Researcher: The target is a DUF2188 domain-containing protein: MKHIVKYTESERGWGGEIWYRGFDSEEEARAAVHDTNKNLPKDHVPDYYIQAKYDGVKDKVPEGYKF

The starting nanobody, numbered sequentially like the target, is: EVQLVESGGGLVQPGGSLRLSCAASGRPLSLYAMAWYRQAPGKGRELVAGIDIDGDTDYADSVKGRFTISRDNAKNTLYLQMNSLRPEDTAVYYCVADDAGVWILGRYNADDFDYWGQGTLVTVSS

Folding the sequences together gives this model.
Amino acid sequence: MKHIVKYTESERGWGGEIWYRGFDSEEEARAAVHDTNKNLPKDHVPDYYIQAKYDGVKDKVPEGYKF
Amino acid sequence: EVQLVESGGGLVQPGGSLRLSCAASGRPLSLYAMAWYRQAPGKGRELVAGIDIDGDTDYADSVKGRFTISRDNAKNTLYLQMNSLRPEDTAVYYCVADDAGVWILGRYNADDFDYWGQGTLVTVSS
């Protein structure tokens, strides 16, 4: 059982990617989310970014994918 | 999983005020970026106001200067103070929460929010 963080990477004109990481605690997972997101622009979408969301508890870390 | 229940909607005259409340349960609302969305009849959902875990706020241009978002972490409650109400503000208002934690990337689609309340109706009419 792992606390999951979902990462979304986006590069304008090139598509994106989703991947996941598992953590032993919710606190660690949410800290990773904040560390990723805190320096992202608030008022615009840059050409390249990675963002994160807490994705709950799961038995396995999900497989990522490109889109 | 956080549960969100809105209250405070009702019928109000143009120029009047209402305060909406969103009671959160199951999880501390301090973990989430929070927002109010609204949906008028026959229209899509639109962002009204948002506040993140760092306290940064954002407002739709149509409500700036009239509406104020706030939260009280001790009461686990999000608020929307609505002043100088207009008939165009008539809508169902939804409280929402998001696991990203902070306001990022300028624009917030409704699909970005993971948790939605049931909505509370605000009618601004003579």

Modeller: All structures and effects here come from computed predictions of the interface, not from measurements.

Researcher: In the binder's CDR3, L105 lies against target V45, P46, Y49 and Q51 and shares a backbone hydrogen bond with P41. Is L105H predicted to give a better, worse or equivalent binder?

Modeller: Equivalent. Histidine keeps those contacts and adds a hydrogen bond to target Q51, which may only repay the cost of burying a polar ring. The starting design remains the template, meaning the best design so far, on which each mutant is built.

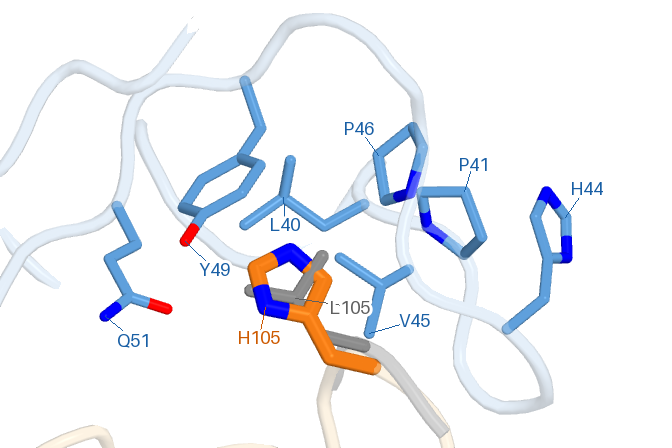
L105H near target P41, V45, P46, Y49 and Q51, with the old side chain gray, the new one orange and target residues blue. Here and below, any dashes link polar atoms that lie close in one sampled model; some don't hold up in repeat predictions, and the text doesn't count them.

Researcher: D99 in CDR3 forms a salt bridge with target R30 and meets Y54 through packing and a backbone hydrogen bond. Does D99N gain or lose predicted affinity?

Modeller: It gains predicted affinity and becomes the template. Asparagine keeps the contacts with target Y54 and hydrogen-bonds to R30. Target Q51 also acquires a hydrogen bond from binder R107 and loses its packing with I104. A neutral amide may satisfy R30 while being cheaper to bury than a carboxylate.

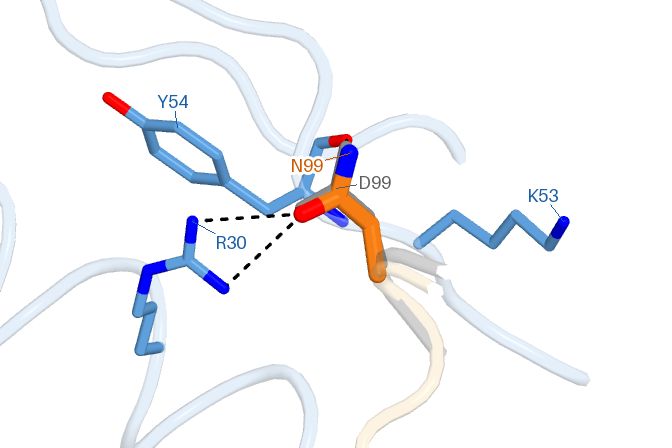
D99N beside target R30, K53 and Y54.

Researcher: In CDR3, R107 now bonds to target Q51, and D114 pairs with target K53. Do R107K and D114N together push modelled affinity up or down?

Modeller: Down. Both interactions disappear, leaving K107 just grazing target K42 and N114 grazing K53. Lysine's more limited hydrogen bonding or the missing negative charge could be responsible, but this mutant cannot separate them.

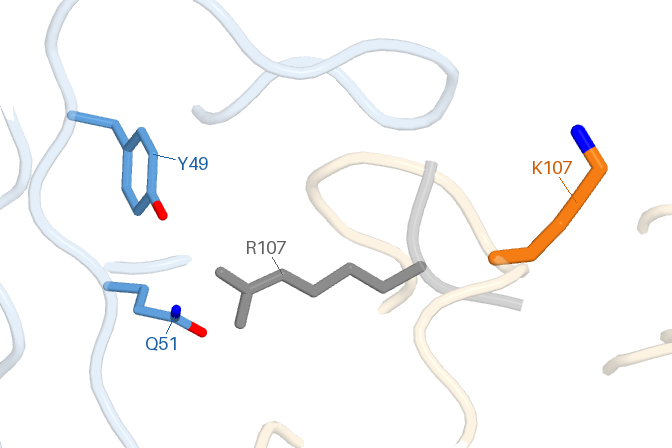
R107K with target Y49 and Q51.

Researcher: I53 in CDR2 rests on H34 in the target's helix. Is predicted binding stronger or weaker with I53V?

Modeller: Neither; about equal, so the template keeps isoleucine. The shorter valine hardly reaches H34, suggesting that this bit of packing contributes little.

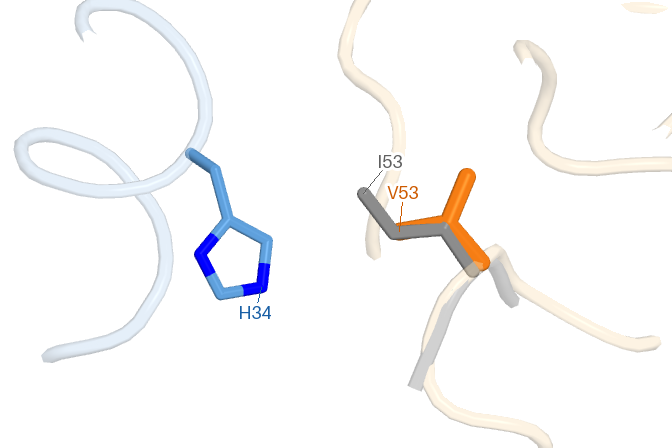
I53V next to target H34.

Researcher: L31 in CDR1 leans on target R30 and hydrogen-bonds to it through the backbone. How does L31G fare in the prediction: better, worse or equivalent?

Modeller: Worse. The backbone bond survives, but the packing goes. Binder Y32 gains a hydrogen bond to R30, and binder R27 no longer sits near that like charge, yet these changes do not compensate. Leucine probably helps by covering the arginine's aliphatic stem, and glycine may also loosen the loop.

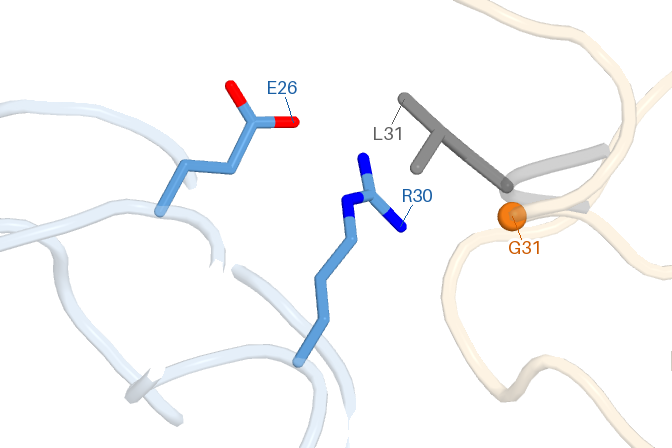
L31G with target E26 and R30.

Researcher: In CDR3, I104 contacts target N37 and L40, while Y108 has no consistent partner on the target. Does I104F with Y108R lose or gain computed affinity?

Modeller: It gains, and both substitutions enter the template. F104 covers target N37, L40 and Q51, while R108 finds no lasting contact. Binder L105 and R107 let go of Q51, and binder D98 loses its salt bridge with target K53. The ring may fill that surface better, or arginine may act indirectly on the loop; this pair alone cannot tell us which.

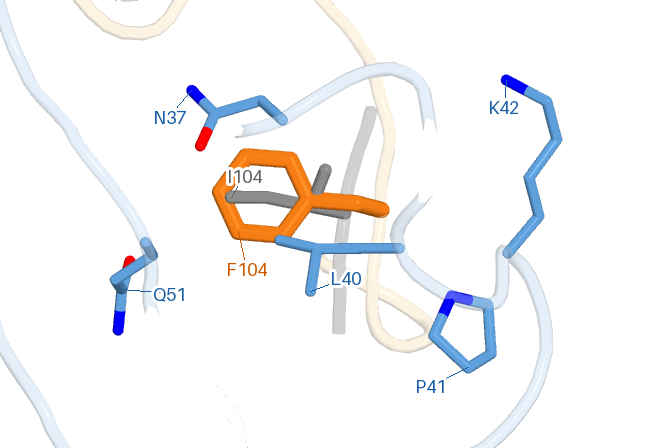
I104F among target N37, L40, P41, K42 and Q51.

Researcher: Binder L105 still bonds to target P41 and lies on V45, P46 and Y49, while binder R107 is near the like charge of target K53. Which way do L105Q and R107K move predicted affinity?

Modeller: Down. Q105 keeps the P41 bond but lies along target K42, D43, H44 and V45, leaving P46 and Y49. Binder G106 loses its backbone bond to K42, and K107 stays near K53. Glutamine may suit the nonpolar patch less than leucine or a histidine ring does, although R107K has now appeared in two losing mutants and could contribute.

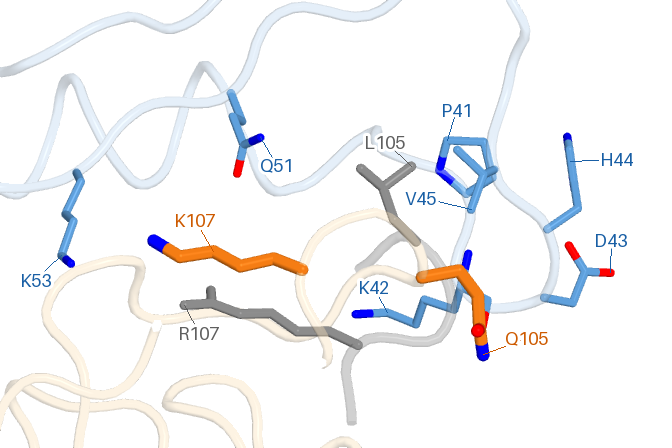
L105Q and R107K with target P41 through V45, Q51 and K53.

Researcher: Binder N99 hydrogen-bonds to target R30 and Y54, and G106 pairs backbone to backbone with target K42. Is modelled binding stronger or weaker with N99M and G106I?

Modeller: Far weaker. The nanobody cannot be placed reliably, so there are no new contacts to trust. Methionine lacks the amide's hydrogen bonding, and isoleucine may resist a turn that glycine allows. Either could explain the result.

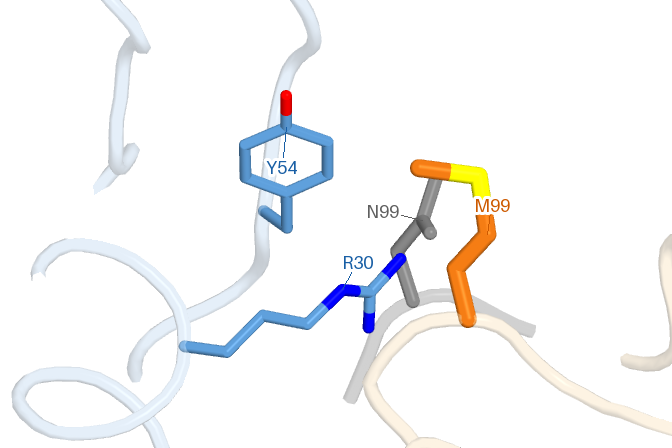
N99M near target R30 and Y54.

Researcher: D54 in CDR2 touches and hydrogen-bonds to target H34, while binder N99 holds target R30 and Y54. Evaluate the binder substitutions D54Y and N99D together: better, worse or equivalent?

Modeller: A far worse binder is predicted, with no dependable bound arrangement. Aspartate at 99 is less favorable in the earlier comparison but still allows a defined complex. That casts suspicion on the bulky tyrosine beside target H34, without isolating it.

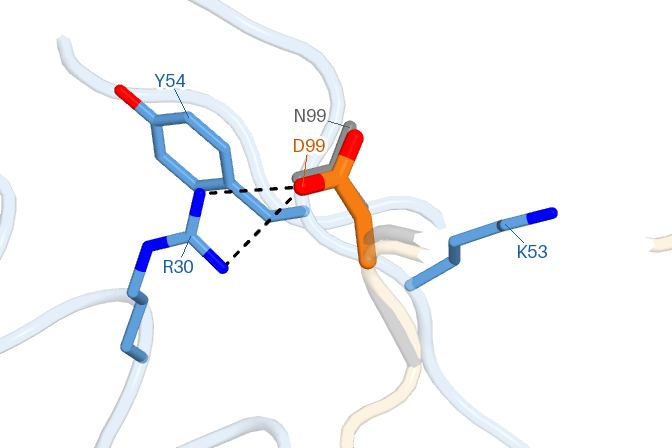
N99D alongside target R30, K53 and Y54.

Researcher: Y32 in CDR1 only brushes target R30, and the backbone of A100 in CDR3 bonds to target N37. Do Y32W and A100Q lose or gain affinity against the template?

Modeller: They lose a great deal of predicted affinity, and the binding geometry becomes uncertain. Both side chains grow, so crowding against the target's helix is plausible, though neither can be singled out.

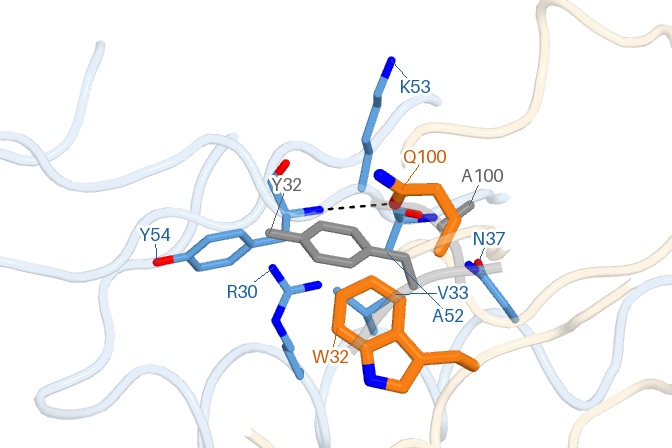
A100Q and Y32W with target R30, V33, N37 and A52 through Y54.

Researcher: Binder F104 sits against target N37, L40 and Q51. Does F104I send expected affinity up or down?

Modeller: Neither direction, it seems, and the template keeps F104. Isoleucine reaches the same residues, while binder D98 regains target K53 and L105 regains Q51. Either hydrophobic side chain appears adequate. Since this mutant retains R108, it points to Y108R as the likelier source of the earlier gain, for reasons the contacts do not reveal.

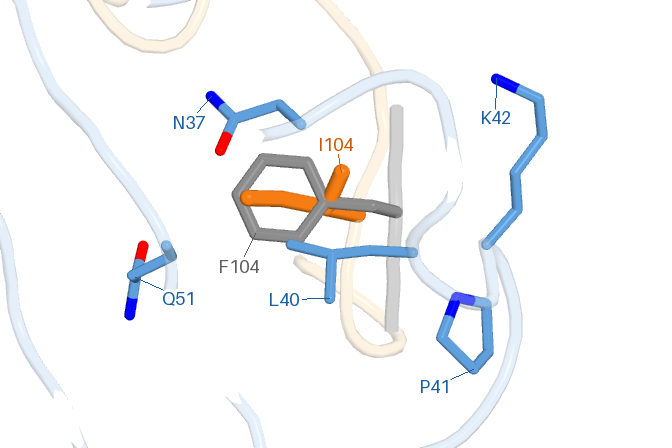
F104I among target N37, L40, P41, K42 and Q51.

Researcher: A33 in CDR1 makes no regular contact with the target. Which word fits the predicted binding of A33L, stronger or weaker?

Modeller: Stronger, and this becomes the template. Leucine has no regular target contact either, but the salt bridge from binder D98 to target K53 returns. The larger side chain may support CDR3 from within the nanobody, though that is an inference.

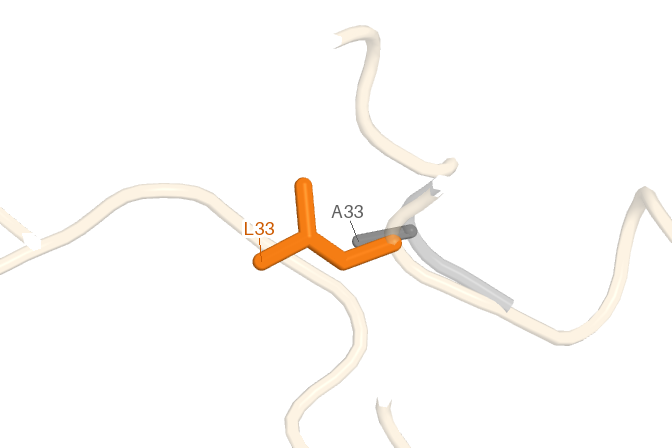
A33L, with no target residue close enough to be drawn.

Researcher: Binder N99 still hydrogen-bonds to target R30 and lies against Y54, their backbones paired. Is N99W alone predicted to be better, worse or equivalent?

Modeller: Far worse, and no credible complex emerges. Here the loss belongs to position 99 alone. The large indole probably cannot fit between target R30 and Y54, and it cannot accept a hydrogen bond as the amide does.

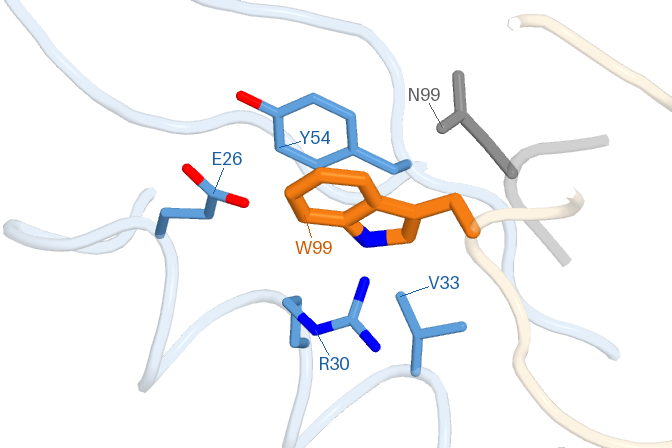
N99W with target E26, R30, V33 and Y54.

Researcher: Binder D54 bonds to target H34, and binder D114 forms a salt bridge with target K53. Is a gain or loss of affinity expected from D54S with D114W?

Modeller: A large loss is expected, with the nanobody's placement unresolved. Serine may be too short to reach H34, and tryptophan brings bulk without a charge to match K53. Their separate shares are unknown.

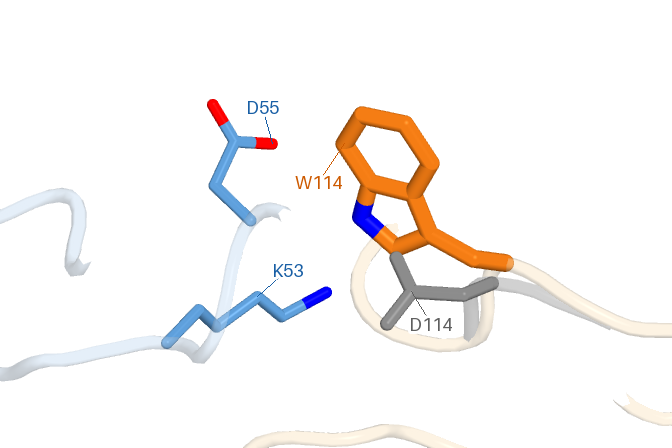
D114W laid onto the earlier design's pose, beside target K53 and D55.

Researcher: Binder Y32 makes only glancing contact with target R30. Does Y32P push computed affinity up or down?

Modeller: Sharply down, leaving no trustworthy pose. So slight a contact hardly explains that. Proline restricts the backbone and removes both its amide hydrogen and the aromatic ring, so it may distort CDR1.

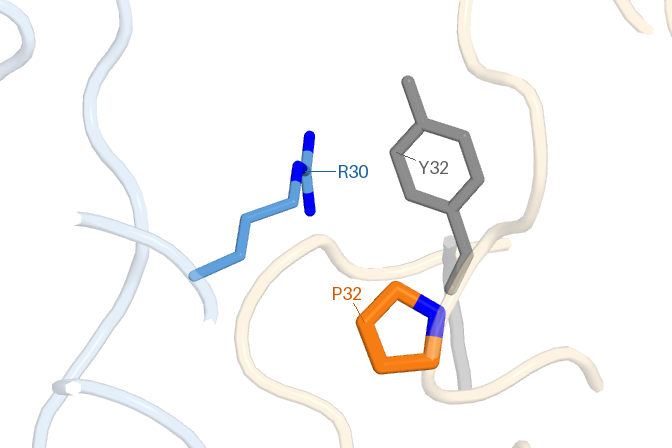
Y32P laid onto the earlier design's pose, near target R30.

Researcher: Binder N99 engages target R30 and Y54, and G106 bonds to the backbone of target K42. With N99F and G106S, is predicted binding stronger or weaker?

Modeller: Much weaker, and the contacts are too uncertain to read. Phenylalanine may crowd the site, as proposed for tryptophan. Serine could also disturb the loop, but position 106 is not changed on its own.

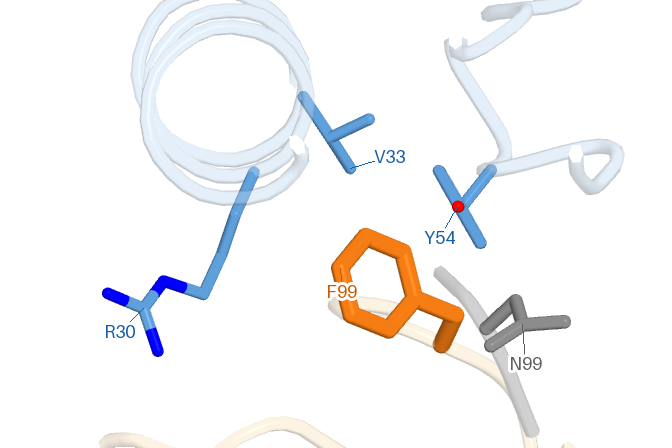
N99F beside target R30, V33 and Y54.

Researcher: Binder L31 retains its packing and backbone bond with target R30. On the present template, is L31G a better, worse or equivalent binder?

Modeller: It is predicted to be worse again. Glycine keeps only the backbone bond. Binder Y32 now both hydrogen-bonds to R30 and rests against it, and binder R27 is no longer close to that charge. Even so, tyrosine apparently cannot replace what leucine provides.

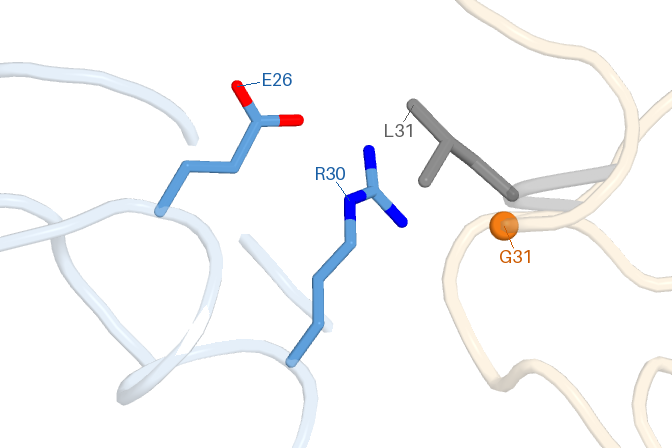
L31G near target E26 and R30.

Researcher: Which design is best overall?

Modeller: The template carrying A33L, D99N, I104F and Y108R. It is predicted to bind far better than the start, with moderate confidence in its interface. Its sequence is: EVQLVESGGGLVQPGGSLRLSCAASGRPLSLYLMAWYRQAPGKGRELVAGIDIDGDTDYADSVKGRFTISRDNAKNTLYLQMNSLRPEDTAVYYCVADNAGVWFLGRRNADDFDYWGQGTLVTVSS

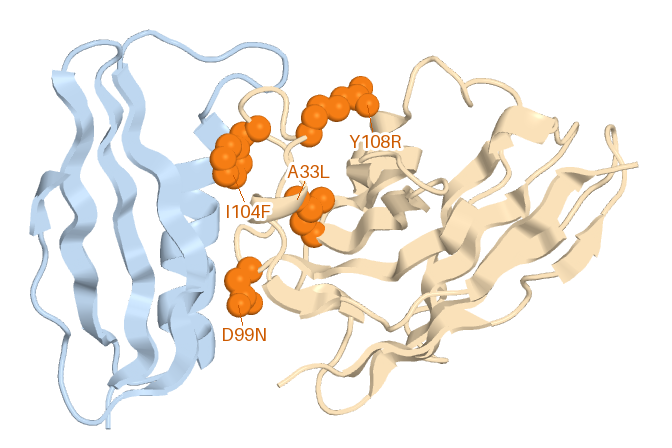
The whole final complex, with the target pale blue, the binder pale orange and side chains that differ from the start as orange spheres.

Researcher: What does this target want from a binder?

Modeller: The predictions favor an interface carried mainly by CDR3. At binder position 99, they prefer a compact, neutral asparagine between target R30 and Y54. Position 104 takes phenylalanine or isoleucine over target N37, L40 and Q51, and 105 takes leucine or histidine against V45, P46 and Y49. In CDR1, leucine at 31 is favored for covering target R30. Binder L33, and probably R108, help without steady target contact, while 53 accepts isoleucine or valine.

The best design also keeps acidic partners for the target's lysines, with D56 facing K42 and D98 and D114 facing K53. Binder D54 bonds to target H34, and the small A100 and G106 make backbone bonds to target N37 and K42. The case for preserving 54, 100, 106, 107 and 114 rests on paired substitutions, and that for 56 and 98 on contacts alone. The predictions argue most directly against tryptophan at 99, and probably other bulky residues there, as well as proline at 32 and glycine at 31.